# A nanobody against an Mth938-like protein

The target is an Mth938-like domain-containing protein from Archaeoglobales. The nanobody sits on a patch where its strands meet several loops.

Target sequence: MRVESYSFGRIKINGKVYTNDVVVSQDRVINSSWWRKEGHNVHLEDIHEILNAKPEVVVFGTGSSGLMKVSKAVIDELKQRGIEVIQQPTSQAVQTFNRLVEEGKKVVLAAHLTC

Starting nanobody: EVQLLESGGGEVQPGGSLRLSCAASGFTFSDAILSWYRQAPGKQREWVSTIFMDGETAYAESVKGRFTISRDNAKNTLYLQMSSLRAEDTAVYYCAAVTLEYLYYGYGHPSHPQYWGQGTLVTVKP

Predicted starting complex, target first:
């Protein structure tokens, strides 16, 4: 998988444009419409698909302005499972994801596409 | 009050063309992400196309190359030019909007628009 471009509200992955938040692994788009009850807050109920993928690294794209926050409970759960957590504005997060995929890592990008 | 009023629907033969319009009022049109959705009988509403404040566009694969979304900020009007219409394009078409302010507070998403129109029916004869 490769993120080809990102801009406010849209992301192009392997030639396909998505306009909803996404969860994508090194192998596939896991969720092309990642919805959270609190749009700028990631809670334990929002990460089941991430946990099921059993990645080495999760990269959270926090939006173009970095407004999405990842709760302490989520960070603690991921670390307890030995998963490295990276949080970056989505423009940086997509670059980090692409680099980790090229390095052969098992990685998940969970990207917020707007603010 | 916010209004999104679609027009331009009707009957058309396969291969034909239609242009849908959506007149908007009650919000700052230039600060909104605008979309078209459609709902065929017995089906879930599906995304068709989105146009962003910077003029960039995105399309569902099923309509790419046949439909063109555009906006006229001076007239507060969203358009969908449809060509090469097929029977499977038969649906009620909805205009939808989400403002940048609404997105800033974390309430909205392009897939969960803030405002909806009432729809206009497009029928492509078999």
């Amino acid at each position: 998988m490769r993120v080809e471009s990102y801009s406010f509200g849209r992301i192009k992955i392997n030639g396909k444009v998505y306009t909803n938040d996404v969860v994508v692994s090194q192998d596939r788009v896991i969720n092309s419409s990642w919805w959270r009850k609190e749009g700028h807050n990631v809670h334990l109920e929002d990460i089941h698909e991430i946990l099921n993928a059993k990645p080495e690294v999760v990269v959270f794209g926090t939006g173009s302005s970095g407004l999405m926050k990842v709760s302490k409970a989520v960070i603690d759960e991921l670390k307890q499972r030995g998963i490295e957590v990276i949080q970056q504005p989505t423009s940086q997060a997509v670059q980090t994801f692409n680099r980790l995929v090229e390095e052969g890592k098992k990685v998940v990008l969970a990207a917020h596409l707007t603010c | 009050e916010v209004q999104l009023l679609e027009s331009g629907g009707g009957e058309v033969q396969p291969g034909g063309s239609l242009r849908l319009s959506c007149a908007a009022s009650g919000f700052t049109f230039s600060d909104a992400i605008l979309s078209w959705y459609r709902q065929a009988p017995g089906k879930q509403r599906e995304w068709v196309s989105t146009i962003f404040m910077d003029g960039e566009t995105a399309y569902a694969e099923s309509v790419k190359g046949r439909f063109t979304i555009s906006r006229d900020n001076a007239k507060n009007t969203l358009y969908l030019q449809m060509s090469s219409l097929r029977a499977e394009d038969t649906a009620v078409y909805y205009c939808a909007a989400v403002t940048l302010e609404y997105l800033y507070y974390g309430y909205g998403h392009p897939s969960h628009p803030q405002y909806w129109g009432q729809g206009t029916l497009v029928t492509v004869k078999p």

Numbering is sequential along each chain, with no antibody scheme. The target's strands supply Arg10 and Val17, and its loops add Phe8, Gly9, Thr19, Asn20, Gly39, His40, Leu67, Thr114 and Cys115, among others. Every structure and binding effect described here is computed, not measured.

## CDR3 beside the target's Phe8 and Cys115

Round 1 makes the substitutions L103F/Y104R/Y105G. The binder's Leu103 rests on the target's Phe8, Tyr104 lies against target Leu67 and Cys115, and Tyr105 grazes target His40. The set is predicted to weaken binding greatly, so the starting design stays. No reliable pose emerges, and the three changes cannot be judged separately.

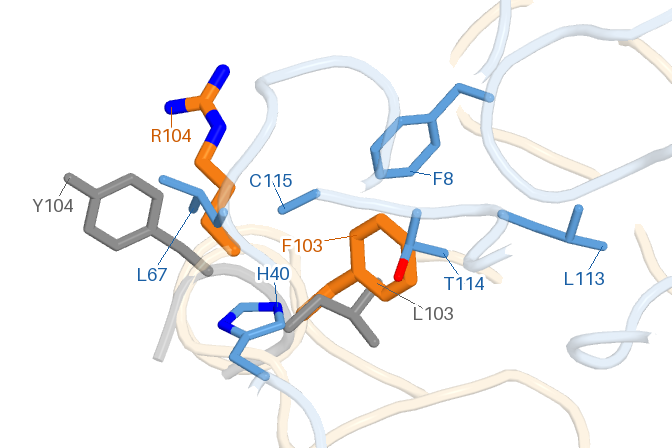
L103F/Y104R laid onto the earlier pose near target Phe8, Leu67 and Cys115, with old side chains gray, new ones orange and target residues blue. Dashes in these pictures mark polar contacts in a single prediction; the description keeps to bonds found in a majority of the models.

Round 2 tries Y104R alone, taking the ring away from target Leu67 and Cys115. Predicted binding is essentially unchanged, and the substitution is not kept. The arginine only brushes those two and target His40, which suggests that the ring is dispensable and that round 1's trouble lies at binder position 103 or 105.

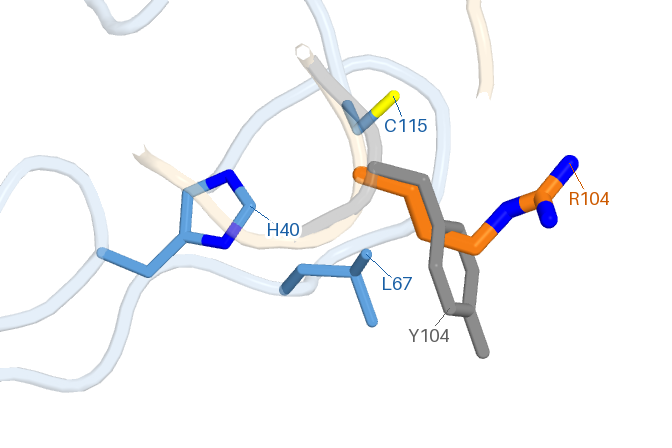
Y104R beside target His40, Leu67 and Cys115.

## Around the target's Phe8, Gly9 and Arg10

In round 3, E56G removes a CDR2 glutamate that leans on target Arg10. This is predicted to strengthen binding and gives the best design so far. Glycine hardly reaches the arginine, so the contacts do not explain the gain, though its backbone freedom may suit the loop.

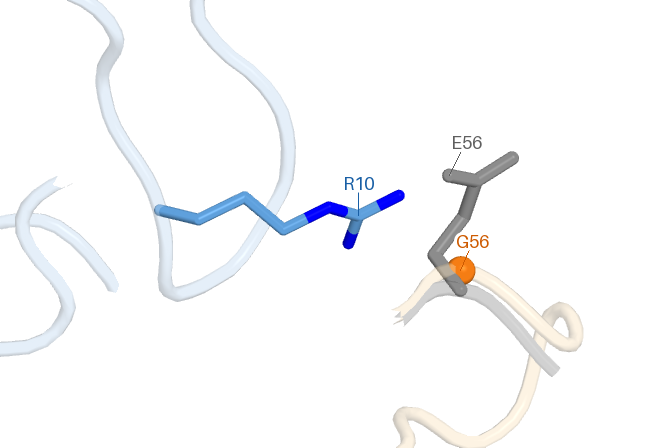
E56G next to target Arg10.

Round 4 brings L103F/Y105F. In the best design so far, Leu103 contacts target Phe8 and Thr114, while Tyr105 skims target His40. Predicted binding weakens sharply, and the complex cannot be placed with confidence. Position 105 loses only a hydroxyl, so suspicion falls on the bulkier residue at 103.

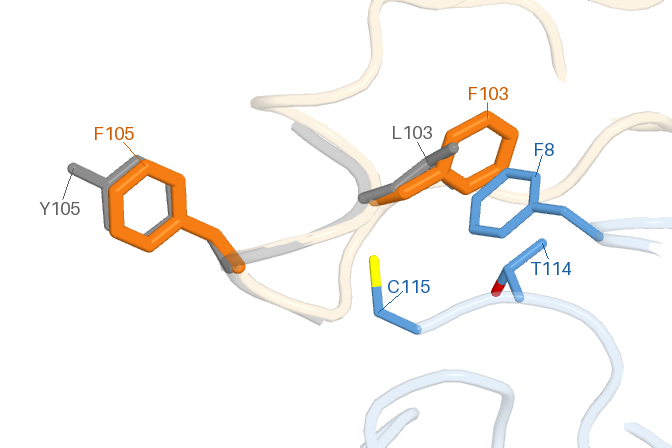
L103F/Y105F with target Phe8, Thr114 and Cys115.

Round 5 replaces the same leucine and lightly engaged tyrosine through L103F/Y105P. Again binding is predicted to be far weaker, with no dependable pose. Proline could strain the loop, but L103F is common to all the large losses up to here.

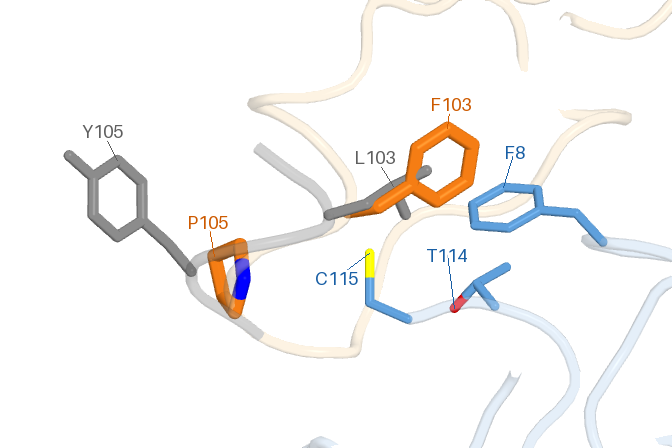
L103F/Y105P near target Phe8, Thr114 and Cys115.

Round 6 combines M53I/G56E/P110H. The binder's Met53 sits on target Phe8, while Gly56 and Pro110 just reach target Arg10 and Thr19, respectively. The combination is predicted to weaken binding severely and leaves the pose uncertain. Restoring glutamate undoes an earlier gain, and a branched isoleucine or the loss of proline's rigidity may add to the cost.

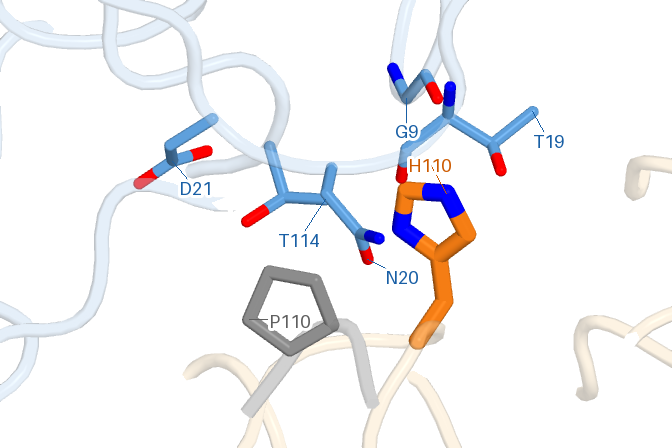
P110H laid onto the earlier pose, with target Gly9, Thr19, Asn20 and Thr114.

Round 7 tests F52S, at a CDR2 ring that covers target Gly9, Arg10 and Thr19. This one substitution is predicted to weaken binding greatly, and no credible pose remains. A glycine leaves backbone exposed for a flat ring to lie on, and small, polar serine probably cannot cover that surface.

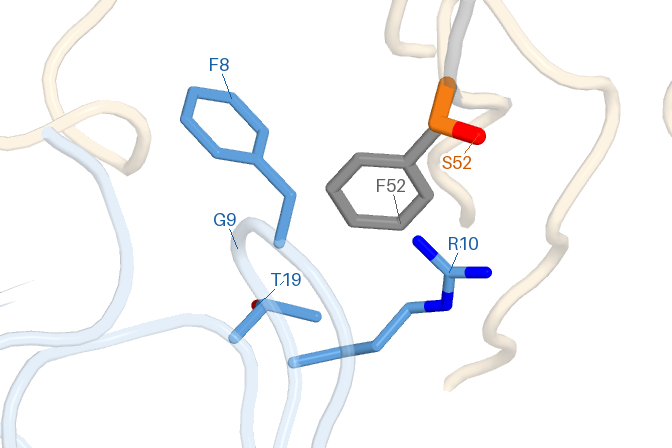
F52S laid onto the earlier pose over target Gly9, Arg10 and Thr19.

Round 8 isolates L103F, at the leucine touching target Phe8 and Thr114. Predicted binding is much weaker, again without a trustworthy pose. This substitution could therefore account for rounds 1, 4 and 5. Both side chains are hydrophobic, so the likely problem is shape: a rigid ring may not fit where leucine does.

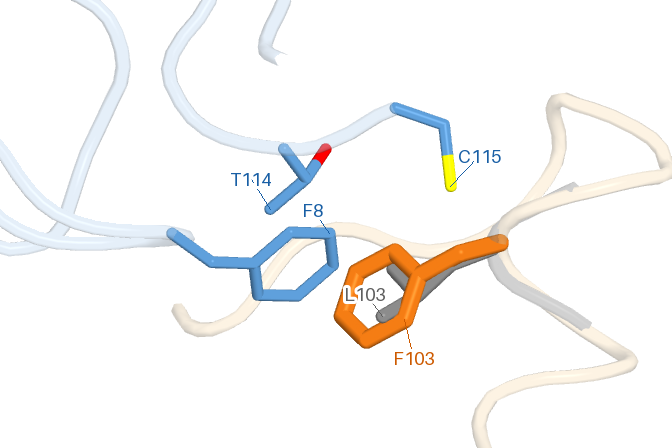
L103F against target Phe8, Thr114 and Cys115.

## From the target's Val17 to His40

Round 9 adds A58L/Y104R/Y105L to the E56G design. The binder's Ala58 scarcely reaches target Val17 and Thr19, Tyr104 lies on target Leu67 and Cys115, and Tyr105 grazes target His40. Together these are predicted to strengthen binding, and all three are carried forward.

Leu58 now packs against target Val17, and Arg104 makes a backbone hydrogen bond to target His40 while resting on target Cys115. Leu105 remains peripheral, and the binder's Pro110 settles on target Gly9. Since Y104R alone was neutral, a longer aliphatic side chain meeting the valine is an appealing explanation, although nothing isolates it.

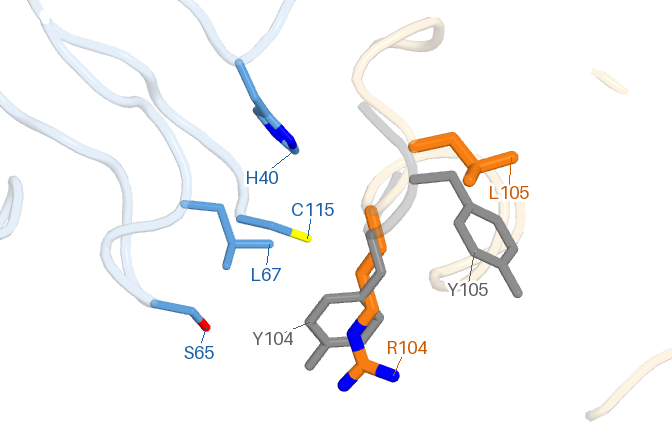
Y104R/Y105L beside target His40, Leu67 and Cys115.

Round 10 introduces L100F/P110L, where the binder's leucine touches target Phe8 and its proline touches target Gly9 and Thr114. The pair is predicted to weaken binding and is dropped. Both new residues keep those partners, and Phe100 also reaches target Cys115, so the contacts give no clear reason. Crowding or a looser loop could be responsible.

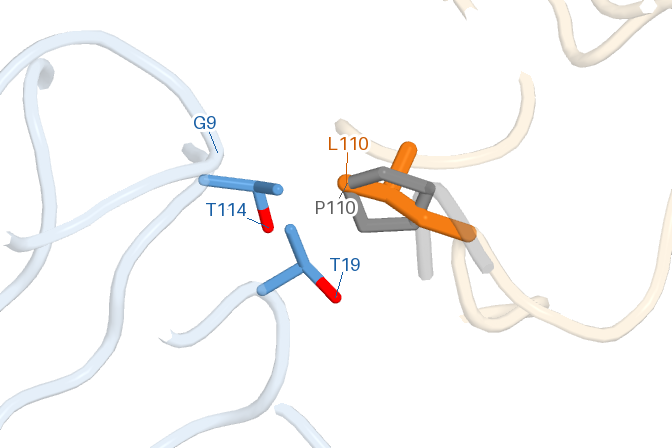
P110L among target Gly9, Thr19 and Thr114.

## The target's Asn20 and the CDR2 face

Round 11 makes H109A/H112R. The binder's His109 lies against target Asn20, and His112 has no steady partner. Predicted binding strengthens, so both substitutions join the best design so far. Arg112 hydrogen-bonds to target Asn20, Ala109 only brushes target Thr19 and Asn20, and Pro110 leaves target Thr114. A long hydrogen-bond donor suits an asparagine, and the smaller alanine may make room, but either change could carry the gain.

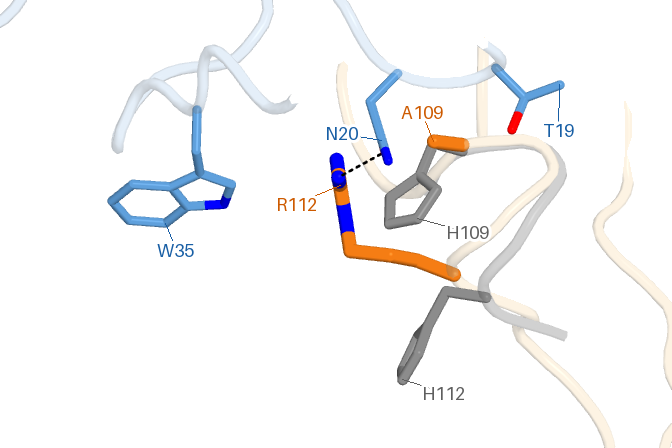
H109A/H112R with target Thr19, Asn20 and Trp35.

In round 12, L58F/G106I/S111R replaces the leucine on target Val17, a glycine skimming target Gly39 and His40, and a serine hydrogen-bonded to target Asn20. Binding is predicted to weaken drastically, and no pose is secure. All three substitutions add bulk, so crowding is plausible, though its location is unknown.

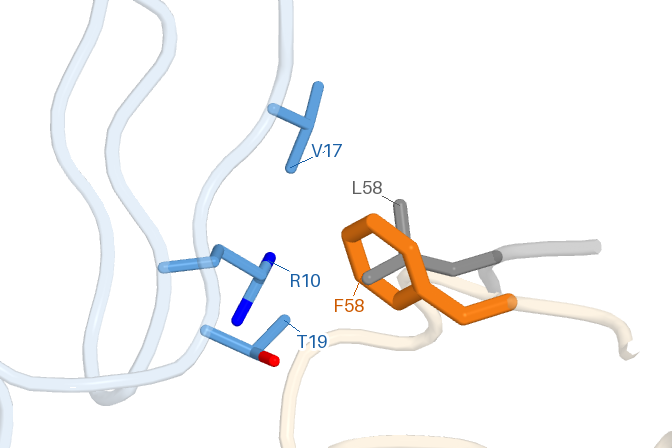
L58F near target Arg10, Val17 and Thr19.

Round 13 pairs F52Y/R112D, changing the ring on target Gly9 and Arg10 and the arginine bonded to target Asn20. The prediction is weaker binding. Tyr52 keeps the ring's contacts, adds target Phe8 and hydrogen-bonds to the backbone of target Gly9, whereas Asp112 finds no steady partner. Elsewhere, Arg104 gains target Leu67, and Pro110 trades target Thr19 for Thr114. The lost bond from position 112 may outweigh the additions, but the tyrosine could carry its own cost.

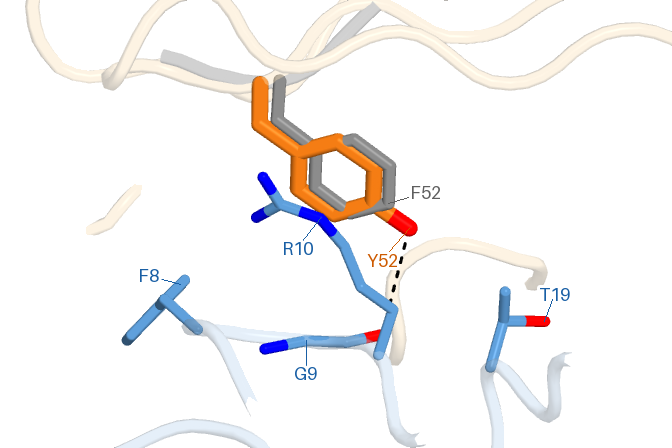
F52Y over target Phe8, Gly9 and Arg10.

## CDR3 across the target's loops

Round 14 restores two starting residues with R104Y/R112H. The binder's Arg104 engages target His40 and Cys115, and Arg112 bonds to target Asn20. This reversal is predicted to weaken binding. His112 keeps the bond to the asparagine, while Tyr104 lies on target Leu67 and Cys115 without the backbone bond to target His40. That loss may matter, although the same exchange at 104 was neutral in round 2, and histidine may simply serve less well at 112.

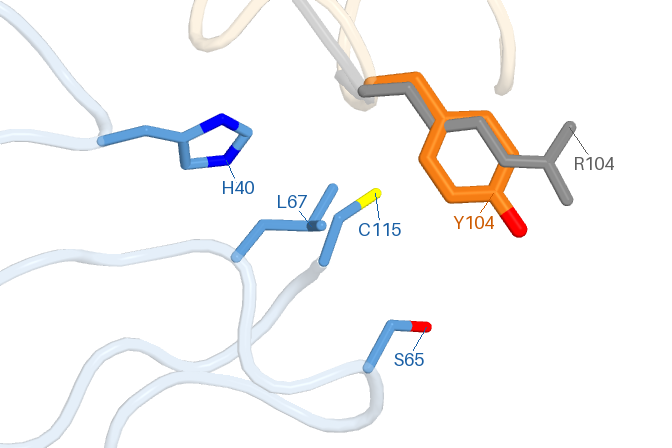
R104Y beside target His40, Leu67 and Cys115.

Round 15 tries L105I/S111D, at the leucine grazing target His40 and the serine bonded to target Asn20. Predicted binding weakens. Both contacts survive and Pro110 regains target Thr114, so the cause is not evident. One possibility is the cost of stripping water from a charged aspartate where a neutral hydroxyl sufficed.

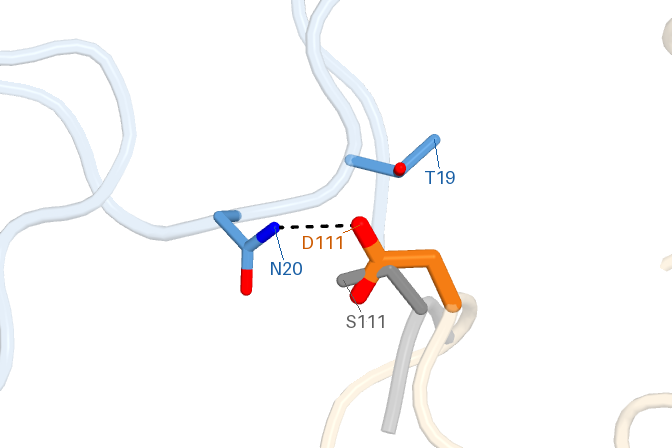
S111D next to target Thr19 and Asn20.

Round 16 installs R104W/G106H/A109Y. The binder's Arg104 holds target His40 and Cys115, Gly106 skims target Gly39 and His40, and Ala109 brushes target Thr19 and Asn20. The three rings are predicted to weaken binding greatly.

Trp104 spreads over target Ser65, Leu67 and Cys115 but lacks the backbone bond, and His106 only grazes target His40. Tyr109 meets target Asn20 and Tyr107 gains target Gly39, while Leu103 loses target Thr114 and Pro110 loses target Thr19. The added bulk seems to buy new contacts at the expense of the loop's existing fit.

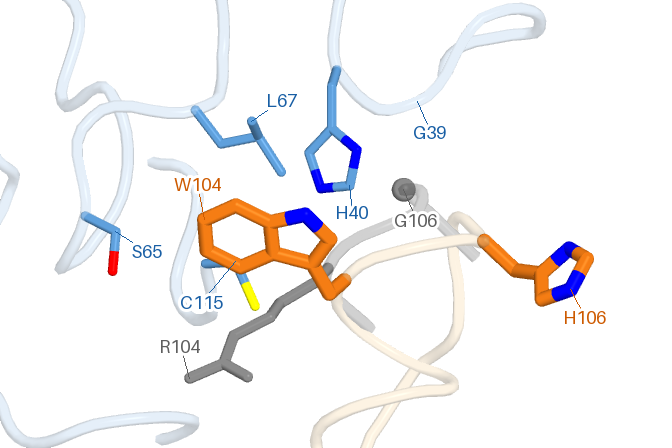
R104W/G106H among target Gly39, His40, Ser65, Leu67 and Cys115.

Round 17 makes L103K/A109L, at the leucine on target Phe8 and Thr114 and the alanine near target Thr19 and Asn20. Predicted binding is far weaker, and the nanobody shifts. Lys103 has no steady contact, Ile33 of CDR1 leaves target Phe8, and Arg104 loses target His40 and Cys115.

In the shifted pose, Leu109 lies on target Gly9 and Thr19, bonding backbone to backbone with the latter. Leu105 and Gly106 form backbone hydrogen bonds to target Thr114 and Arg36, respectively, and Tyr107 meets target Gly39. A charge in the leucine's hydrophobic seat is the likelier cause of the loss, though A109L is not tested alone.

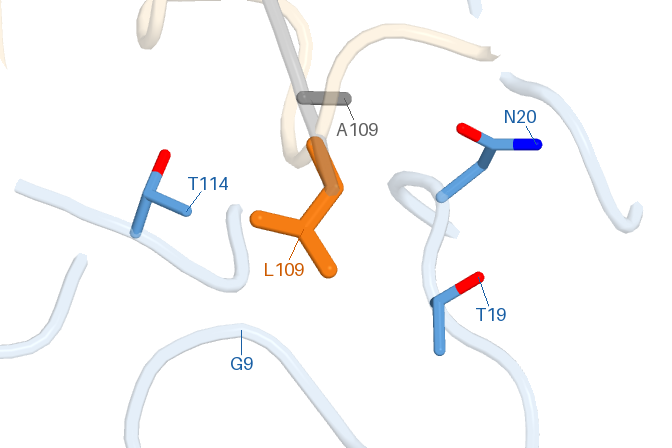
A109L with target Gly9, Thr19, Asn20 and Thr114.

## The interface as a whole

The best design overall comes from round 11 and carries E56G/A58L/Y104R/Y105L/H109A/H112R. It is predicted to bind far more strongly than the start, with a confidently modelled interface.

Its sequence: EVQLLESGGGEVQPGGSLRLSCAASGFTFSDAILSWYRQAPGKQREWVSTIFMDGGTLYAESVKGRFTISRDNAKNTLYLQMSSLRAEDTAVYYCAAVTLEYLRLGYGAPSRPQYWGQGTLVTVKP

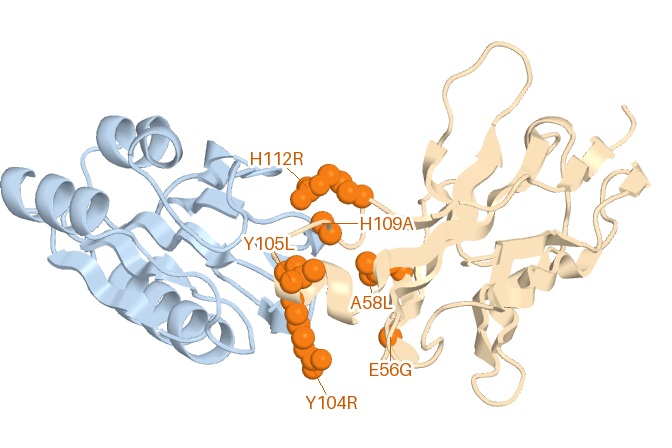
The whole complex, with the target pale blue, the binder pale orange and side chains that differ from the start as orange spheres.

The predictions favor a hydrophobic cluster around the target's Phe8, formed by the binder's Ile33, Met53, Leu100 and Leu103. Beside it, they favor a phenylalanine at binder position 52 over target Gly9 and Arg10. The binder's Asp54 forms a salt bridge with that arginine, though it is never varied.

Around this core, the favored design has leucine at 58 against target Val17, arginine at 104 with a backbone bond to target His40, and serine at 111 and arginine at 112 hydrogen-bonded to target Asn20. It keeps proline at 110 and small residues at 56, 106 and 109. Of these preferences, only glycine at 56 is supported by a single substitution.

The clearest things to avoid are phenylalanine at binder position 103 and serine in place of the ring at 52. Combined substitutions also argue against lysine at 103, aspartate at 111 or 112, and several bulky additions at once. On this surface, extra contacts often accompany weaker predicted binding, and side chains that preserve the existing fit tend to fare better.